The starting design was a 114-residue nanobody directed at the chemotaxis protein CheX from Breoghania.

Target sequence: MLIINLPEHLDIEAASDLKATLTAEDGGDRAVCVNAQQVSRVGTACIQVLLSAGRSLSTEGRTFTINAPSPAFLAACADLGLVEELQRWSTD

Starting nanobody: QVQLVETGGGLVQPGGSLRLSCTASGFTISSYWMTWYRQAPGKQRELVAVILRGKGITNYTDSVRGRFTISRDNTKNMVYLQMNSLKPEDTAVYYCNVFGGNSWGQGTQVTVSS

Computed backbone of the complex, before any changes:
Amino acid sequence: MLIINLPEHLDIEAASDLKATLTAEDGGDRAVCVNAQQVSRVGTACIQVLLSAGRSLSTEGRTFTINAPSPAFLAACADLGLVEELQRWSTD
Amino acid sequence: QVQLVETGGGLVQPGGSLRLSCTASGFTISSYWMTWYRQAPGKQRELVAVILRGKGITNYTDSVRGRFTISRDNTKNMVYLQMNSLKPEDTAVYYCNVFGGNSWGQGTQVTVSS
């Protein structure tokens, strides 16, 4: 299982780091678990990276989960119309 | 028909406590992420607390973390917000909802004033 702990501020630099980490998982077989409990500020780029990864892993039949999302993370996802997809990626 | 009824608001002094209740009907709360929002006069509605379905993992905005506790009773189909150490900045109408929901109750007024 790959565990990703999202930082407090999901800015452009965080999006680049996240994309590199998730791209390295292409074609692998590990489940990916993203912890979003500490997120207080969200840039759209990070959400797009997570959305792309979640769709890719789902196509491969691999597990992608987003755990404990903060109100800031939830609000950003709702603003982008991603309520249903976010809920599909949470097992809790 | 989906309905959400918030109760438990009132006037309280700074440092005081209140417990808000949300009675849900027309759906089963255990199937949804349940939320509390608040709206102060002249401000946008703000999501302040969430409880996820299943195991009931919770999260909060920084302004209320450590002071507010969201909880639920799935057998009564109710959601709660325990508010401790209240501040004047917590003055608002409080609403519960499903995450992403568009059906709003009347809310319950919380006023924190000396």

Residues are numbered sequentially along each chain, not by an antibody scheme. All structures and binding effects described here were predicted by computation, not measured in experiments.

The nanobody's W33 (CDR1) and F99 (CDR3) lay against a largely hydrophobic, helical patch that included target L74 and L86. CDR2 spanned the loop around target P69 and reached D92, the last residue of the target sequence. Framework residues L47 and T61 flanked target P71, while D62 sat near the like-charged target E8. All mutations below are in the nanobody.

## Mutant 1: K55->Q/F99->I/G100->Y

The K55 backbone hydrogen-bonded to target D92, F99 covered target L74, A78, V83 and L86, and G100 grazed target V83. In silico, this mutant lowered affinity sharply, and no reliable complex emerged. Losing the ring at 99 or crowding position 100 could have been responsible, but the effects were not separable.

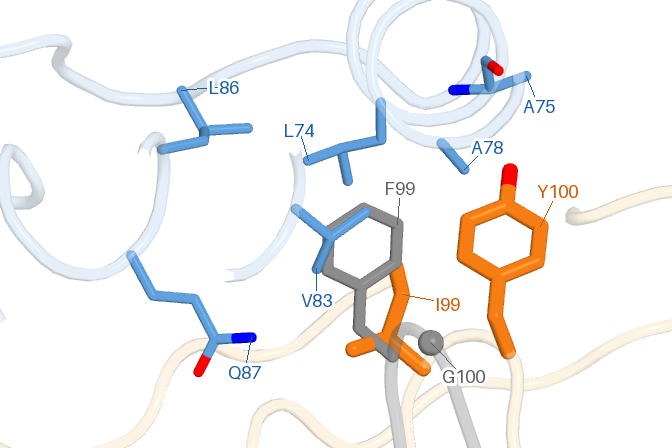
F99->I and G100->Y near target L74, A78, V83 and L86, with old side chains gray, new ones orange and target residues blue. The close-ups each come from a single predicted structure, whose polar contacts are dashed; the description keeps to bonds found in a majority of the models.

## Mutant 2: G56->R/I57->F/F99->L

In the starting design, G56 and I57 bonded to target D92 through their backbones, I57 also touched target A68, and F99 occupied the helical patch. The combination was predicted to be highly unfavorable for binding. Its placement was uncertain, perhaps because bulkier residues distorted CDR2 or because leucine covered less of the patch.

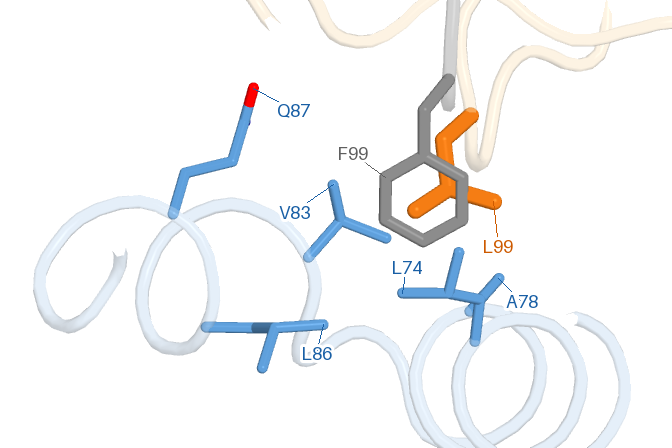
F99->L beside target L74, A78, V83 and L86.

## Mutant 3: I57->K

I57 rested against target A68 and D92, with a backbone hydrogen bond to the latter. This mutation is worth a look because it impaired predicted binding. The lysine gained a hydrogen bond to target N67 and still touched D92, but lost the A68 contact and the backbone bond. The new polar contact apparently did not repay those losses.

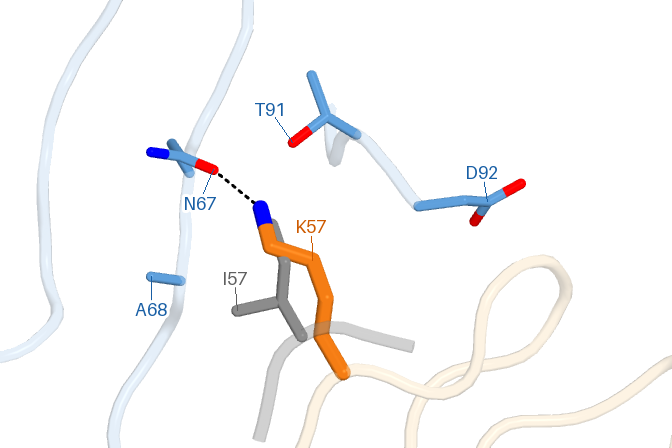
I57->K among target N67, A68, T91 and D92.

## Mutant 4: N59->I

N59 of CDR2 hydrogen-bonded to the backbone of target Q37 and A68 and lay along target P69, S70 and P71. Against the current lead, still the starting design, this mutant lost heavily on predicted affinity. It had no dependable binding orientation. Isoleucine resembles asparagine in size but has no side-chain hydrogen-bonding groups, so it probably left the target backbone unsatisfied.

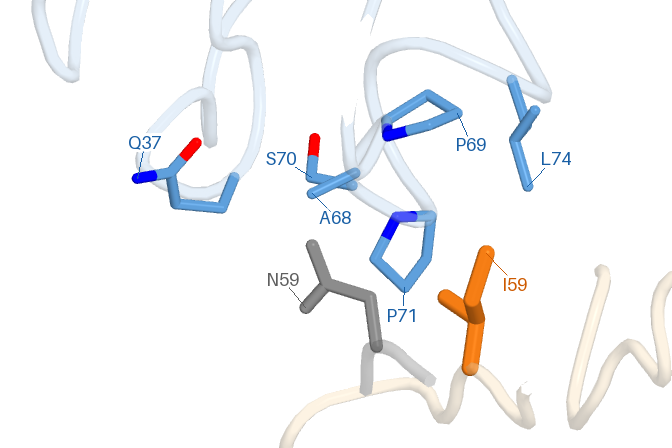
N59->I beside target Q37, A68, P69, S70 and P71.

## Mutant 5: S30->R/F99->Y/G101->S

S30 in CDR1 and G101 in CDR3 had no lasting contact with the target, whereas F99 sat on the helical patch. The predicted outcome was an improvement in binding, and this mutant became the current lead.

Y99 kept the phenylalanine's contacts and added a hydrogen bond to the backbone of target L74, which the nanobody's L47 now also touched. R30 and S101 remained off the interface. The tyrosine hydroxyl was the most plausible source of the gain, although no mutant tested it alone.

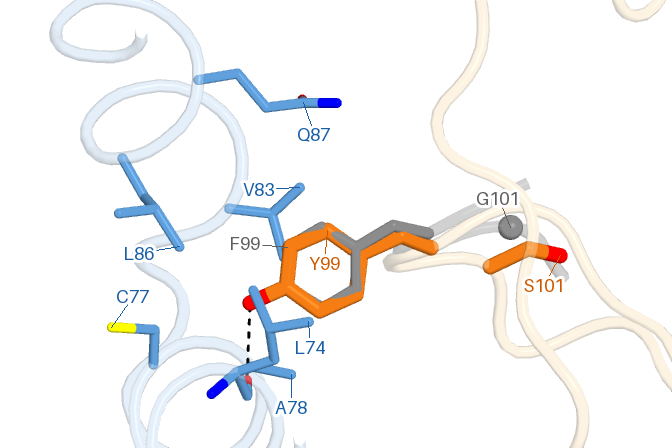
F99->Y and G101->S, with target L74, C77, A78, V83 and L86.

## Mutant 6: G56->N/I57->N/N59->T

In the new lead, G56 only brushed target D92, I57 touched target A68, and N59 bonded to the backbone of target Q37, A68 and P69. In silico, the three mutations greatly weakened binding and left the complex poorly defined. Threonine may have been too short to replace N59, though the other mutations could also have contributed.

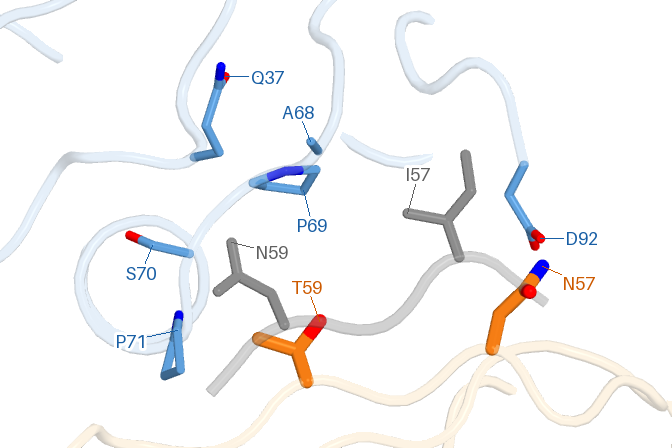
N59->T and I57->N near target Q37, A68, P69 and D92.

## Mutant 7: W33->Q/G54->Q

W33 spanned target P69, L74, L86, Q87 and S90, while G54 in CDR2 made slight contact with target D92. The pair was strongly unfavorable for computed binding, with no trustworthy docked structure. Loss of the broad indole surface was a likely cause, but G54->Q could not be cleared.

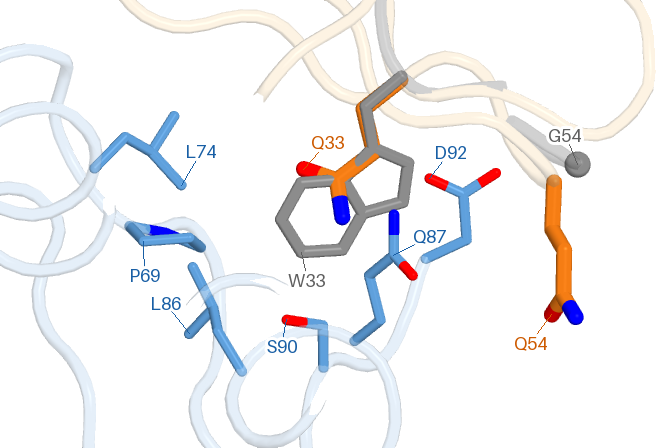
W33->Q and G54->Q, with target P69, L74, L86, S90 and D92.

## Mutant 8: V50->L/L52->N/N59->G

Within CDR2, V50 touched target L74, L52 touched target D92, and N59 held the target backbone. This mutant is instructive because it severely impaired predicted binding. The model could not settle on a complex. Glycine removed the hydrogen-bonding side chain at 59, and altered packing at 50 and 52 may have compounded the loss.

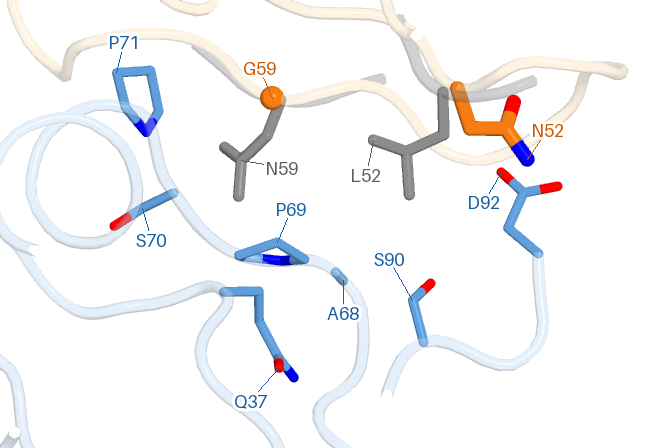
N59->G and L52->N laid onto the earlier design's pose, near target Q37, A68, P69 and D92.

## Mutant 9: G100->M

G100, next to Y99 in CDR3, lay at the edge of target V83. Against the current lead, the methionine mutant lost by a wide margin on predicted affinity and could not be placed reliably. So light a contact did not explain the result. The loop may have needed glycine's small size or backbone freedom.

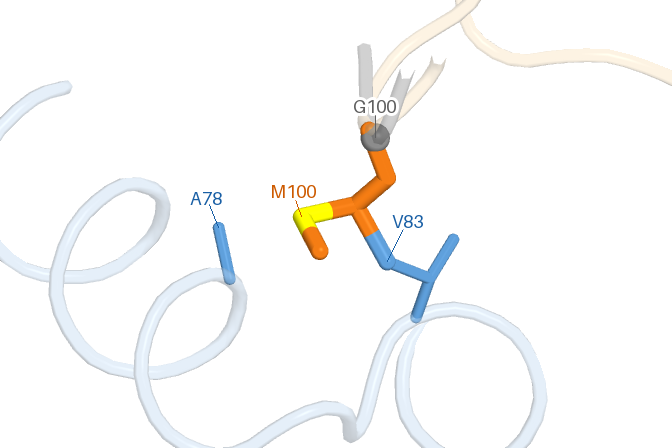
G100->M beside target A78 and V83.

## Mutant 10: Y99->I

Y99 covered target L74, A78, V83 and L86 and bonded to the L74 backbone. With isoleucine in its place, the computed outcome was a steep decline in binding, without a well-defined complex. Phenylalanine had supported binding without a hydroxyl, so the missing aromatic ring probably mattered more than the missing hydrogen bond.

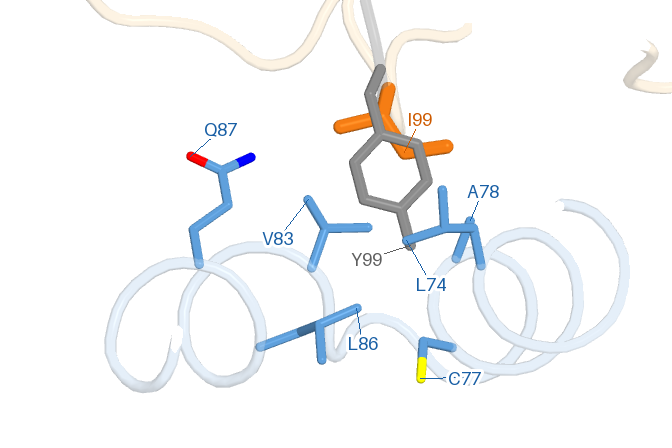
Y99->I facing target L74, A78, V83 and L86.

## Mutant 11: R53->D

R53 of CDR2 made only glancing contact with target Q87 and D92 in the current lead. In silico, aspartate here lowered affinity drastically, and no convincing binding mode remained. The mutation put a negative charge in place of a positive one near the acidic D92, so repulsion was a reasonable explanation.

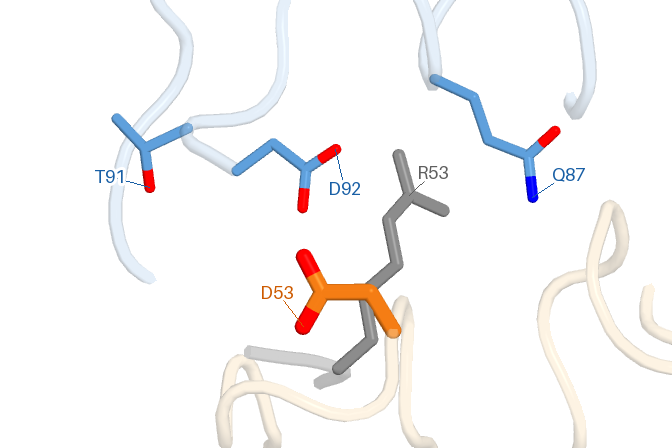
R53->D near target Q87, T91 and D92.

## Mutant 12: W33->T/I57->M

W33 bridged target P69 and the helical patch, and I57 leaned on target A68. These mutations were predicted to be very unfavorable for binding, and the mutant's position on the target was unresolved. Threonine probably could not fill the tryptophan's space, although, as in mutant 7, a second mutation clouded the attribution.

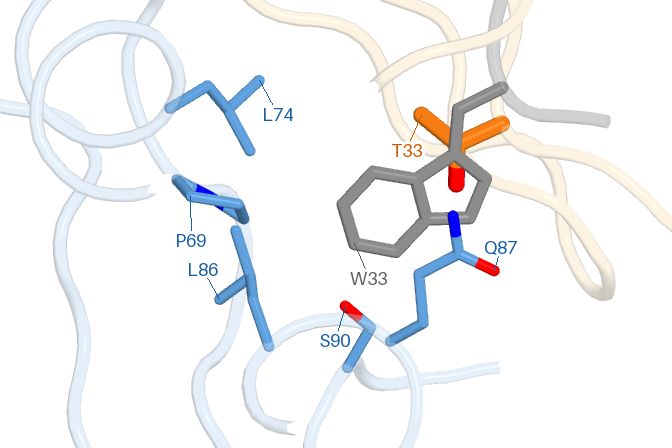
W33->T facing target P69, L74, L86, Q87 and S90.

## Mutant 13: G54->I

G54 had only marginal contact with target D92. Its replacement deserves attention because it improved predicted binding, and the mutant became the current lead.

I54 nestled against D92 and hydrogen-bonded to it through its own backbone. Elsewhere in the nanobody, W33 gained a bond to the D92 backbone, K55 came into contact with D92, and I57 recovered its backbone bond to that residue. The larger side chain seemed to help CDR2 close around the end of the target chain.

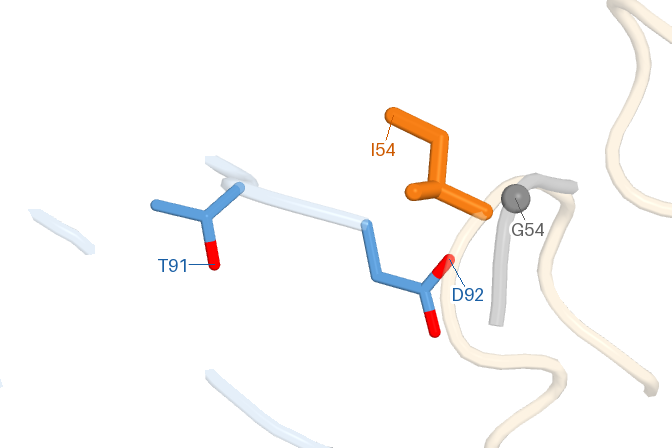
G54->I beside target T91 and D92.

## Mutant 14: R53->F

R53 now lay against target D92 and bonded to it through its backbone. Against the current lead, the phenylalanine mutant lost badly on computed affinity, yielding no credible complex. Since a neutral aromatic residue fared poorly here, as aspartate had, the site probably benefited from arginine's positive charge or flexible reach, beyond merely avoiding repulsion.

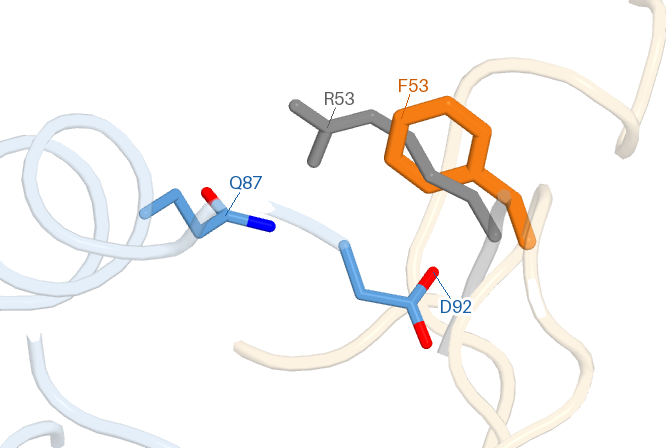
R53->F laid onto the earlier design's pose, near target Q87 and D92.

## Mutant 15: G56->D/N59->Q/Y99->I

The G56 backbone bonded to target D92, N59 to the backbone of target Q37 and A68, and Y99 to that of target L74. The predicted outcome of replacing all three was a large decline in binding, with the docking left uncertain. Y99->I had been damaging alone and may have sufficed, so little could be concluded about the other two.

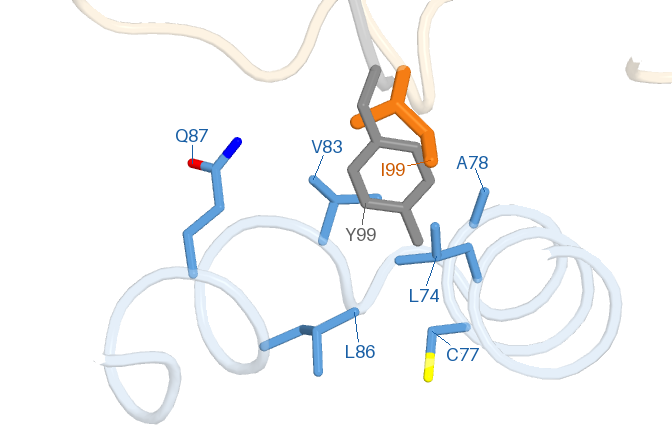
Y99->I among target L74, C77, A78, V83 and L86.

## Mutant 16: L52->F/I54->L

Both L52 and I54 rested against target D92, and I54 also bonded to it through its backbone. In silico, the pair raised affinity, making this mutant the current lead.

F52 kept the D92 contact and extended to target A68 and P69, while L54 retained only the backbone bond. In exchange, W33 lost contact with P69, I57 lost A68, and G56 lost its bond to D92. The new ring may have covered the target loop better than its neighbors had, but neither mutation was tested alone.

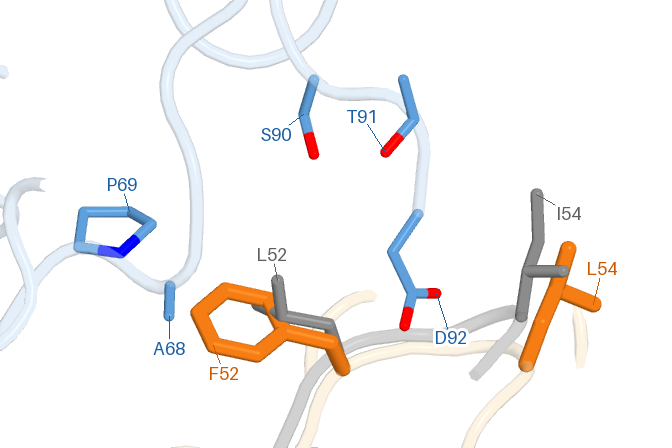
L52->F and I54->L, with target A68, P69, S90 and D92.

## What the predictions favored

Mutant 16 was the best design overall. It carried S30->R/L52->F/G54->L/F99->Y/G101->S, formed a confidently modelled interface, and was predicted to bind far better than the starting nanobody.

Final nanobody: QVQLVETGGGLVQPGGSLRLSCTASGFTIRSYWMTWYRQAPGKQRELVAVIFRLKGITNYTDSVRGRFTISRDNTKNMVYLQMNSLKPEDTAVYYCNVYGSNSWGQGTQVTVSS

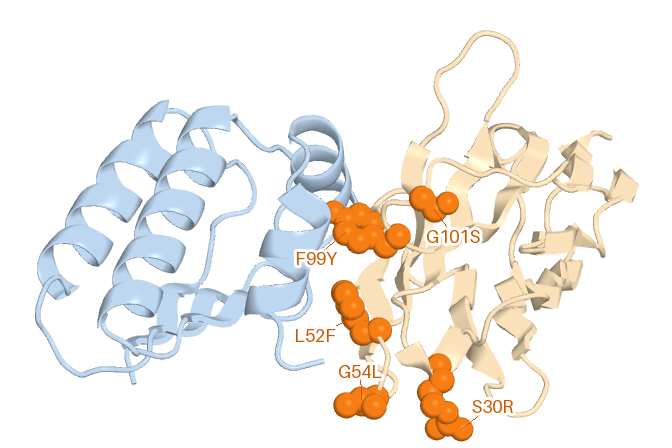
The final complex, with the target pale blue, the nanobody pale orange and side chains that differ from the start as orange spheres.

The predictions favored aromatic side chains against the helical patch of target L74, A78, V83 and L86: tyrosine or phenylalanine at nanobody position 99 and tryptophan at 33, supported by L47 and V50. At 59 they favored asparagine, whose amide could bond to the backbone of target Q37 and A68. Around target D92, they favored a CDR2 offering backbone hydrogen bonds, with arginine at 53, isoleucine or leucine at 54 and, alongside L54, phenylalanine at 52.

The clearest things to avoid, each disfavored as a single mutation, were isoleucine at 59 or 99, aspartate or phenylalanine at 53, methionine in place of G100 and, less severely, lysine at 57. Smaller polar replacements for W33 also looked unpromising, although they were tested only in combination.